Refining a miniprotein binder for a Klebsiella fimbrial protein

The target is a fimbrial-type adhesion domain-containing protein from Klebsiella. The binding site is a groove between two of its beta strands, lined with hydrophobic side chains and bordered by loops. The binder, 66 residues long, lays a single strand in this groove and rests two helices on the surface alongside. All structures and binding effects described here come from computation, not experiment.

Target sequence: MRIIASPAIITLFTAISSSLPTYAADVTLYINGDIVASSCTVENNGMYNIDLGHNIPSRRLNAANSYSTWTEFYVTLSHCPVGTSRVTAHFTGPLDGTNPNLYANVSSPDSSRNVAIELQRITGSVNAGSGKSIAVDVDNNRQAIFDMRARIFSVTGGATAGHISAMVVMNFTYN

Starting binder: SVEELQAEVDEVYAEVEAEAAEKGLSHAEFVDELGEAMPDLLRRRREESDDDDDVQELLLQFYLSN

Folding the sequences together gives this model.
């Protein structure tokens, strides 16, 4: 939705046609101005690939409420325009069936079961589950940096061997 | 709107999940289907959007490496 566009500056002129052979009053109004985008530039071509680890043994995820170590990553928006002071990220992805604050693993016969992906902002340990929003200020380098972490979480325990993947959409709004 | 995007993302997931269940897609096949469908959704939104459309969405792909 349109949240950023500044109003165009409009100059109205009265038509003057003293040099024309017809009654057509020709006012050519050239409205020249730049619509200044409020949005920042998203780095990494709009896709971040986050490796949650390698060879995590299923016994680490056997107990209820067990989890892997955190993987930290940073989502950076750059070239934030003057006038943009705060960026809000809105998170959307598939809900885990046992805990809606977690993201569901892809569900296929060779997928790991009883696992989910937990996503947080590092600062404040703020949950970034589906439907959540997190805001950061634009810094002195005109960047907005989201300090994030993710881990594999097993609500019920009894995680099975298999593949783990999730895809989460971040949508940005600007102030 | 954010709510419209959320509904559209949920719909893509539901469609791929239903196909995966019907055809018995492997994990890799499911991920491949999402990797086509989700970027296609975001591209269509940009093409249908008004004149203020910078890239305003980002995909996070989480995975466990082999």
């Amino acid at each position: 939705m349109r949240i950023i566009a500044s109003p165009a500056i409009i100059t109205l002129f009265t038509a003057i046609s003293s040099s024309l052979p017809t009654y057509a009053a020709d006012v050519t109004l050239y409205i020249n101005g730049d619509i200044v985008a409020s949005s920042c530039t998203v780095e990494n071509n709009g896709m971040y690939n986050i490796d949650l680890g390698h060879n995590i043994p299923s016994r680490r995820l056997n107990a209820a409420n067990s989890y892997s170590t955190w993987t930290e990553f940073y989502v950076t928006l750059s070239h934030c325009p003057v006038g943009t002071s705060r960026v809000t990220a809105h998170f959307t992805g598939p809900l885990d069936g046992t805990n809606p604050n977690l993201y569901a693993n892809v569900s296929s016969p060779d997928s790991s079961r009883n696992v989910a992906i937990e996503l947080q902002r590092i600062t404040g340990s703020v949950n970034a589950g589906s439907g959540k929003s997190i805001a950061v200020d634009v810094d002195n380098n005109r960047q907005a940096i989201f300090d994030m972490r993710a881990r594999i979480f097993s609500v019920t325990g009894g995680a099975t061997a298999g593949h783990i993947s999730a895809m989460v959409v971040m949508n940005f709004t600007y102030n | 709107s954010v709510e419209e995007l959320q509904a559209e993302v949920d719909e893509v997931y539901a469609e791929v999940e239903a196909e995966a269940a019907e055809k018995g897609l492997s994990h890799a096949e499911f991920v491949d289907e999402l990797g086509e469908a989700m970027p296609d959704l975001l591209r269509r939104r940009r093409e249908e959007s008004d004149d203020d459309d910078d890239v305003q969405e980002l995909l996070l792909q989480f995975y466990l490496s082999n």

Each variant adds binder substitutions to the best design so far, initially the starting binder, and is compared with it.

What G35A+Q61D does to predicted binding is weaken it. Position 35, in the second helix, only grazes target M167 as glycine or alanine. On the strand, D61 keeps glutamine's backbone hydrogen bonds to target Y48 and I50 and adds contact with N49. Elsewhere, binder H27 loses its hydrogen bond to target S165. Aspartate is a poor strand former, which may contribute.

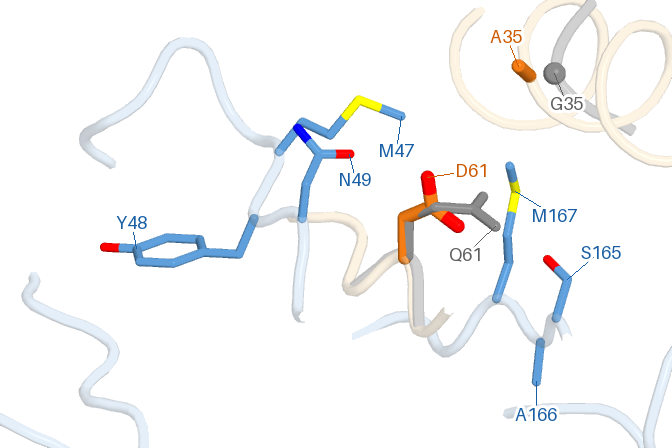
Q61D and G35A near target Y48, N49 and M167, with old side chains in gray, new ones in orange and target residues in blue. In every panel, a dashed line is a polar contact in that particular model; only those that persist from model to model count as bonds in the text.

The L59G+Q61S variant is predicted to bind the target worse. Binder L59 lies against target M47, M167 and V169, and glycine gives up all that packing. The strand also slides, so S61 pairs with target I50 and L52 instead of Y48 and I50. Backbone pairing survives, but probably cannot make up for a bare, more flexible strand.

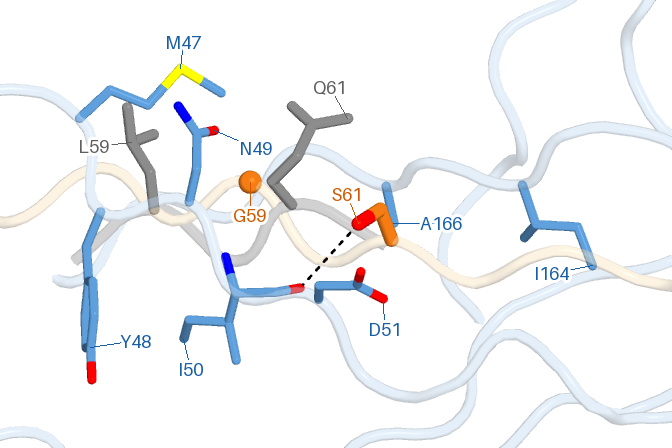
L59G and Q61S near target M47, Y48 and I50, with the old binder laid onto the new pose.

V9A+L34H is a large loss for predicted binding. Binder V9, in the first helix, rests on target T92 and V169, while L34, in the second, brushes V106 and M167. The variant has no reliable pose to inspect. Shrinking one hydrophobic residue and making another polar may disturb the helices' packing.

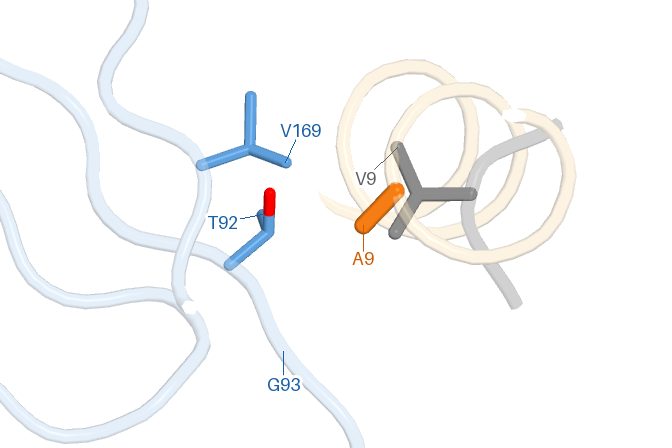
V9A with target T92, G93 and V169.

For D52K+F62Y, the computed verdict is a much impaired binder. Loop position 52 makes no lasting target contact with either charge. Binder F62 sits deep among target I50, L52, F73, I117, L119, A150 and V168. With tyrosine the pose moves, and the ring touches only L52, I117 and A166. A hydroxyl plausibly fits this oily pocket poorly, though the charge reversal is not tested separately.

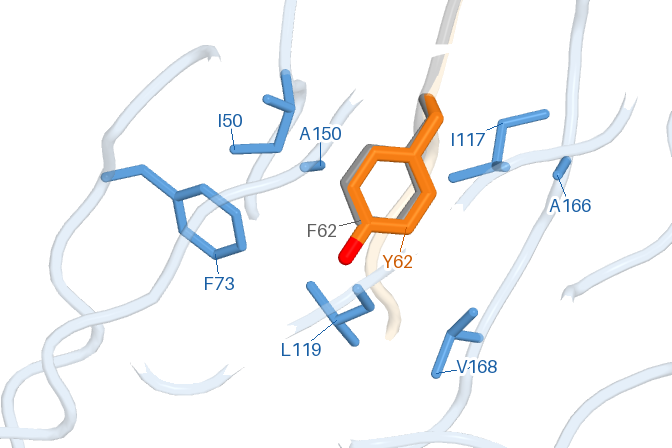
F62Y among target I50, F73, I117, L119 and V168.

In the Y13L+D51M variant, the modelled association with the target is far weaker than in the best design so far. Leucine retains the first helix's contact with target P94 but cannot make tyrosine's hydrogen bond to the M167 backbone. Binder V2, L5 and V9 also lose contacts, suggesting that the helix settles differently. Loop position 51 has no steady partner before or after.

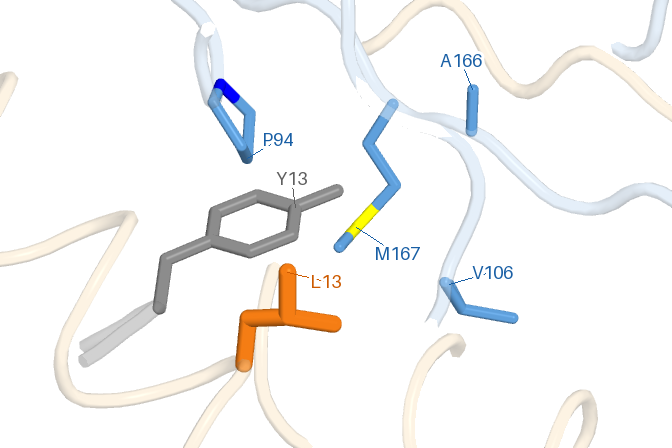
Y13L beside target P94 and M167.

Summary for E57L+F62Y: a predicted improvement. Glutamate at binder position 57 touches only target V169, whereas leucine also lies against G46 and M47 and pairs with the Y48 backbone. The strand shifts register by two residues, so L60 takes over the pocket around target I50, L52 and F73. Y62 now sits among target L52, I56, I117, I152 and I164, hydrogen bonding to the backbone of A150 and R151.

F62Y thus fares very differently with different partners. A reasonable inference is that leucine suits the hydrophobic surface in the new register, while tyrosine gains polar partners for its hydroxyl. Neither is tested alone, and both are carried forward.

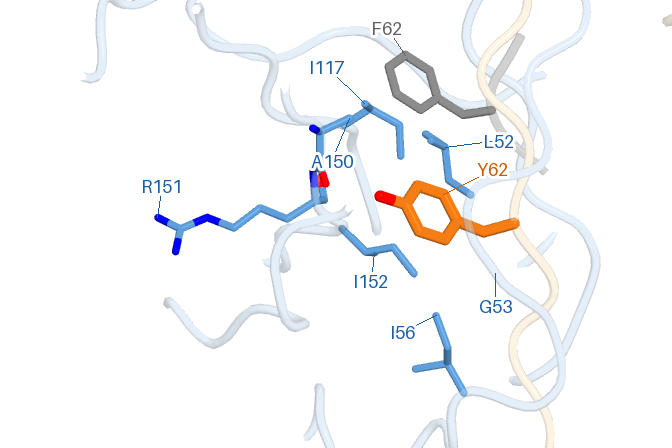
F62Y near target I56, A150, R151 and I152, with the old binder laid onto the new pose.

What L59F+Y63Q does to predicted binding is leave it about as it is. Like leucine, F59 lies against target M47, N49 and M167, though it drops S165. Q63 keeps tyrosine's backbone bonds and its contact with target H163, exchanging G162 for H54. Both strand positions appear tolerant while their pairing holds. Neither substitution is kept.

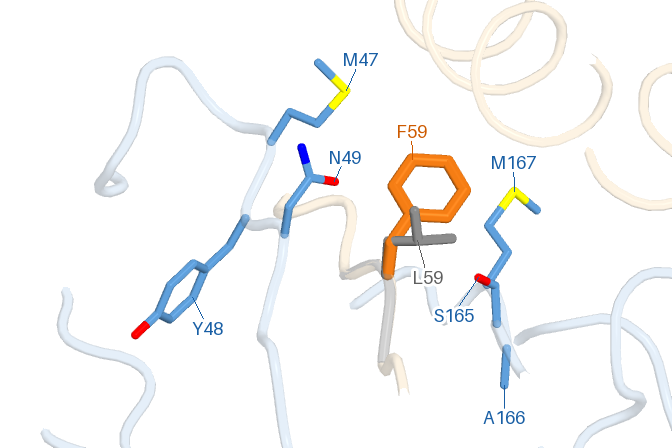
L59F beside target M47, N49 and M167.

The S26E+L57T variant is expected to bind the target less well. In the loop between the helices, E26 brings a negative charge close to target D110, which serine barely reaches. T57 keeps its backbone pairing and touches target M47 and M167, but loses G46 and V169. Repulsion, reduced hydrophobic cover or both could explain the decline.

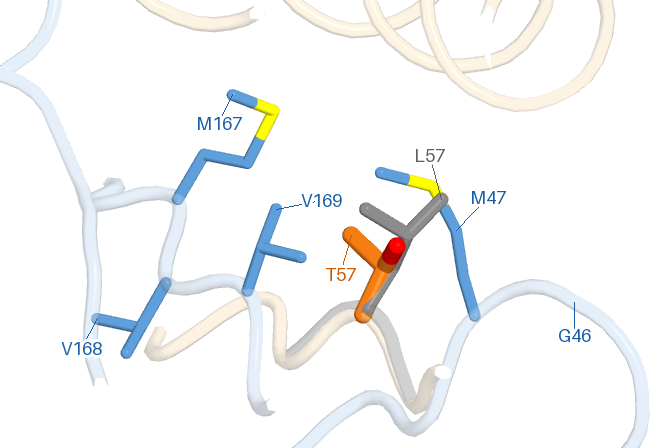
L57T near target G46, M47, M167 and V169.

Q6I+S65E makes little difference to predicted binding. In the first helix, isoleucine meets target T92 just as glutamine does. Near the binder's C-terminus, E65 loses serine's extra hydrogen bond to target I56 but preserves the backbone pairing with I56 and S58, which seems to matter more. The best design so far is unchanged.

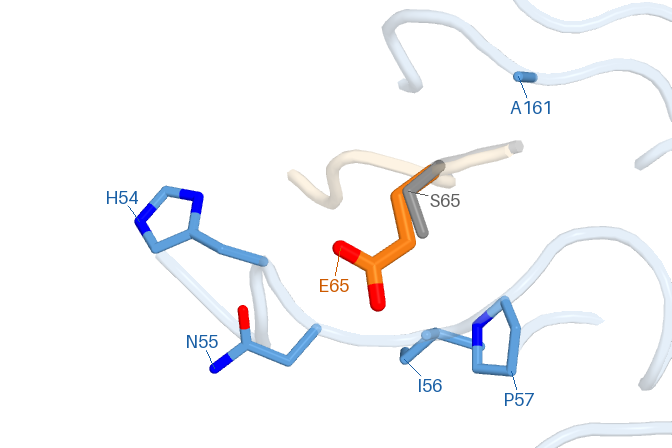
S65E beside target N55, I56 and P57.

For L34P+L64I, the computed verdict is a severely impaired binder. No dependable pose emerges. Binder L34 only skims target M47 and V106, but proline there is likely to disrupt the second helix. L64 nestles among target I56, P57, S58 and L61, where isoleucine's branched shape might fit less well. Their separate effects are unknown.

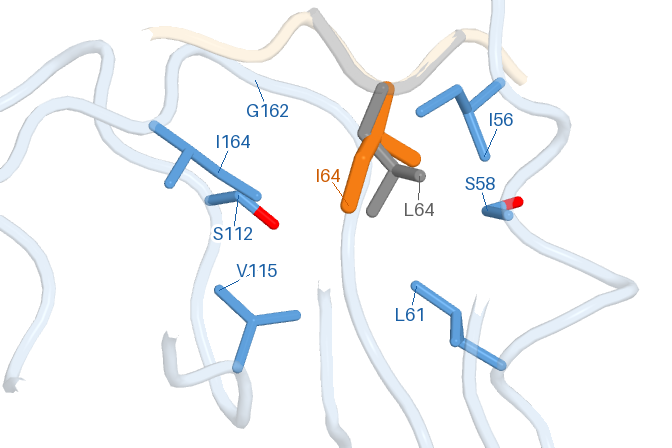
L64I among target I56, S58 and L61.

In the Y13F+V31S variant, the predicted hold on the target is much weaker than in the best design so far. F13 keeps target P94 and adds V106, while position 31 only grazes target S165 either way. Binder Q61 loses contact with S165, but these changes hardly explain so large a drop. Serine may weaken the second helix, or tyrosine may have a role the contacts do not reveal.

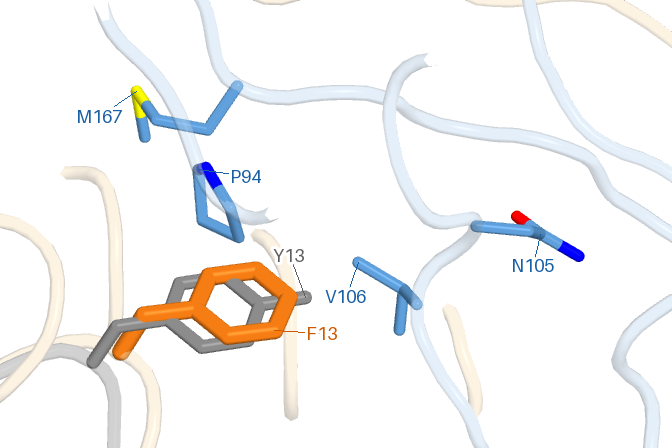
Y13F near target P94 and V106.

Summary for F30R+L58P: a large predicted setback. The variant cannot be placed with confidence. Binder L58 points into the groove against target Y48, F73, V168 and M170 and pairs with the V168 backbone. Proline lacks the amide hydrogen that such pairing needs. Arginine also puts a charge where the second helix's F30 covers target V106 and S107, so either change could be damaging.

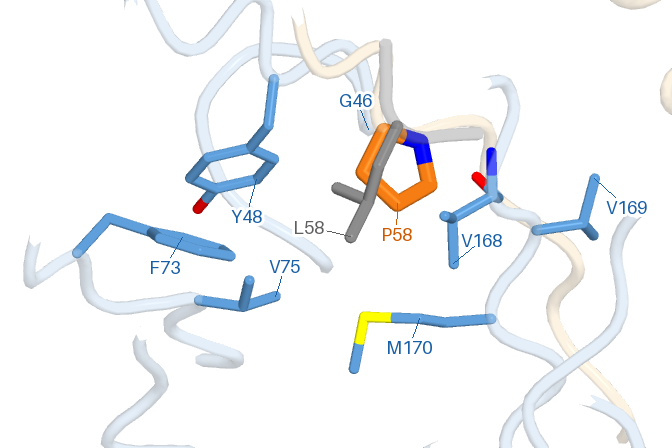
L58P among target Y48, F73, V168 and M170.

What L5F+G35Y does to modelled binding is weaken it. In the first helix, F5 touches target V169 in place of N171, and in the second, Y35 makes fuller contact with target M47. Meanwhile, binder L59 loses M47 and N49. The added bulk may compete with the strand for the same surface.

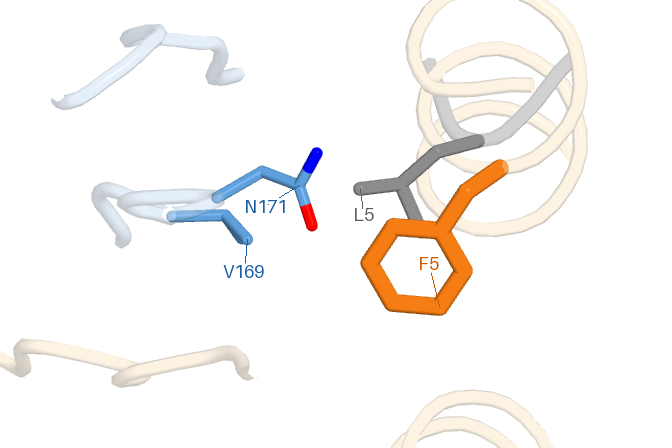
L5F near target V169 and N171.

The V9L+Q56R variant is predicted to bind the target far worse. L9 keeps target V169 and adds M167. Binder Q56, however, fits among target V42, N44, Y48 and F172, hydrogen bonds to the backbone of N44 and G46, and pairs with M170. R56 holds no steady contact at all. This points to a long, charged side chain dislodging the start of the strand, although V9L may contribute.

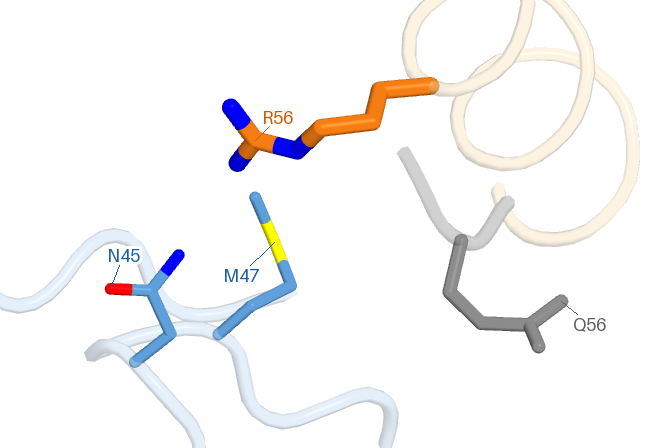
Q56R near target N45 and M47, with the old binder laid onto the new pose.

L60S+Y63R is a major loss for predicted binding. Serine at binder position 60 retains target I50 but loses L52, F73 and the pairing with A166. R63 still touches target H163 but no longer pairs with G53, and binder D54 loses its pairing with target F172. Since position 63 accepts glutamine, the underfilled hydrophobic pocket is the likelier cause, though arginine is not cleared.

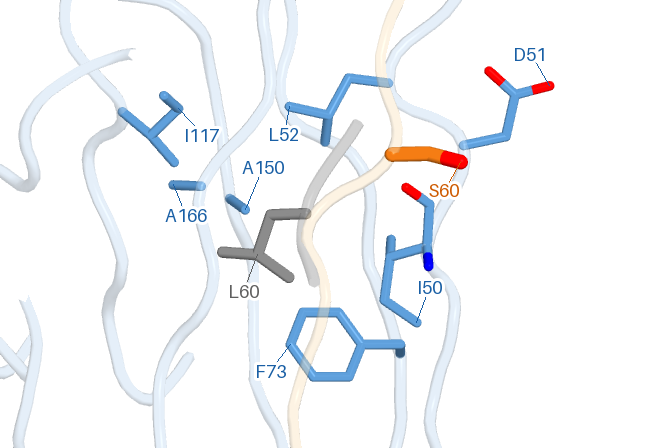
L60S among target I50, L52 and F73.

For E17Q+M38R, the computed verdict is an impaired binder. In the first helix, Q17 loses a marginal contact with target S107. In the second, M38 lies on target M47 and M167, whereas arginine turns to hydrogen bond with the backbone of N45 and G46. The new polar bonds apparently do not repay the lost methionine packing.

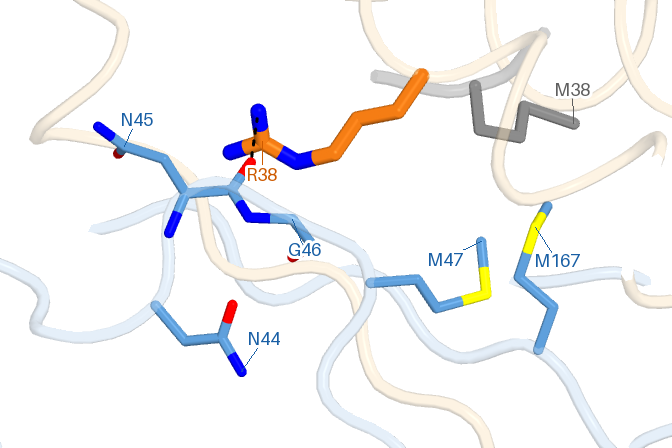
M38R near target N45, G46, M47 and M167.

In the Q6M+L25Q variant, the modelled association is about as strong as in the best design so far. M6 rests on target T92, as glutamine and isoleucine do, suggesting a permissive position. In the loop, Q25 makes a backbone hydrogen bond to target S108, which leucine only brushes, with no evident net benefit. The pair is not retained.

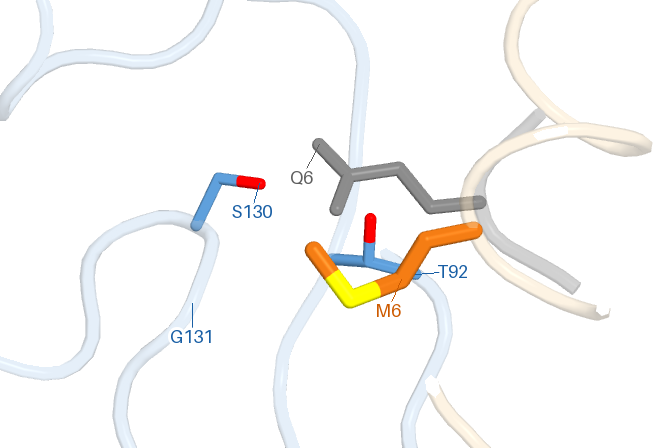
Q6M beside target T92, S130 and G131.

Summary for V2Q+V55F: an improvement in predicted binding. Near the binder's N-terminus, Q2 trades valine's contact with target H90 for a hydrogen bond to T92 and contact with G131. At the start of the strand, F55 keeps target N171 and extends over V169, while binder V9 moves from V169 to G93 and P94. A polar group on polar surface and a ring over a hydrophobic patch could both help. Both substitutions are carried forward.

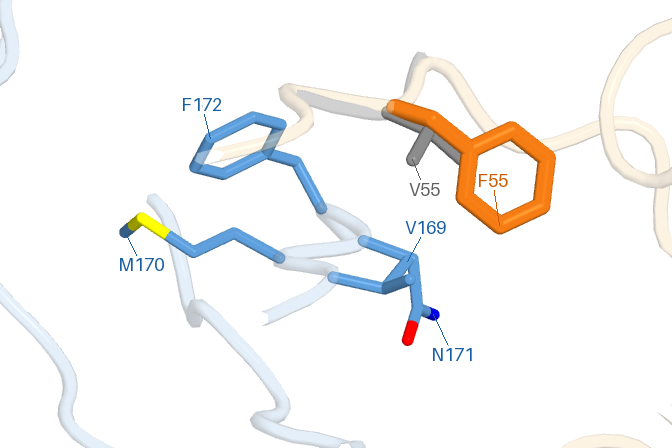
V55F beside target V169 and N171.

The best design overall carries V2Q+V55F+E57L+F62Y. It is predicted to bind far better than the starting binder, with a confidently modelled interface.

Final binder: SQEELQAEVDEVYAEVEAEAAEKGLSHAEFVDELGEAMPDLLRRRREESDDDDDFQLLLLQYYLSN

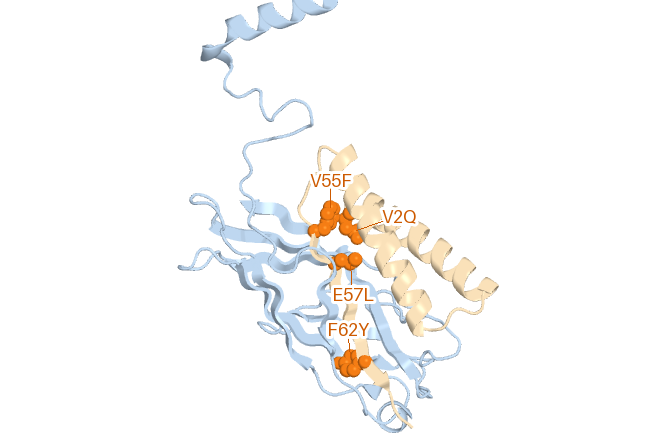
The final complex, with the target in pale blue, the binder in pale orange and side chains that differ from the start as orange spheres.

Against this target, the predictions favor a continuous strand paired with both edges of the groove, from binder D54 to S65. Its inward face carries the interface: glutamine at 56 to reach the backbone of target N44 and G46, leucines at 58, 60 and 64 for the hydrophobic pockets, and tyrosine at 62, in a register that lets it hydrogen bond to target A150. On the outward face, hydrophobic residues at 55, 57 and 59 cover target M47, M167 and V169.

The helices support this strand, with binder Q2, V9 and Y13 along target T92 to P94, H27 and F30 at V106, and M38 on M167. Positions 6, 25, 63 and 65 appear to allow some variety. Because substitutions come in pairs, individual lessons remain inferences. The predictions weigh against proline in the strand or second helix, small residues at 59 or 60, arginine at 38 or 56, negative charge near target D110, and helix bulk that crowds the strand.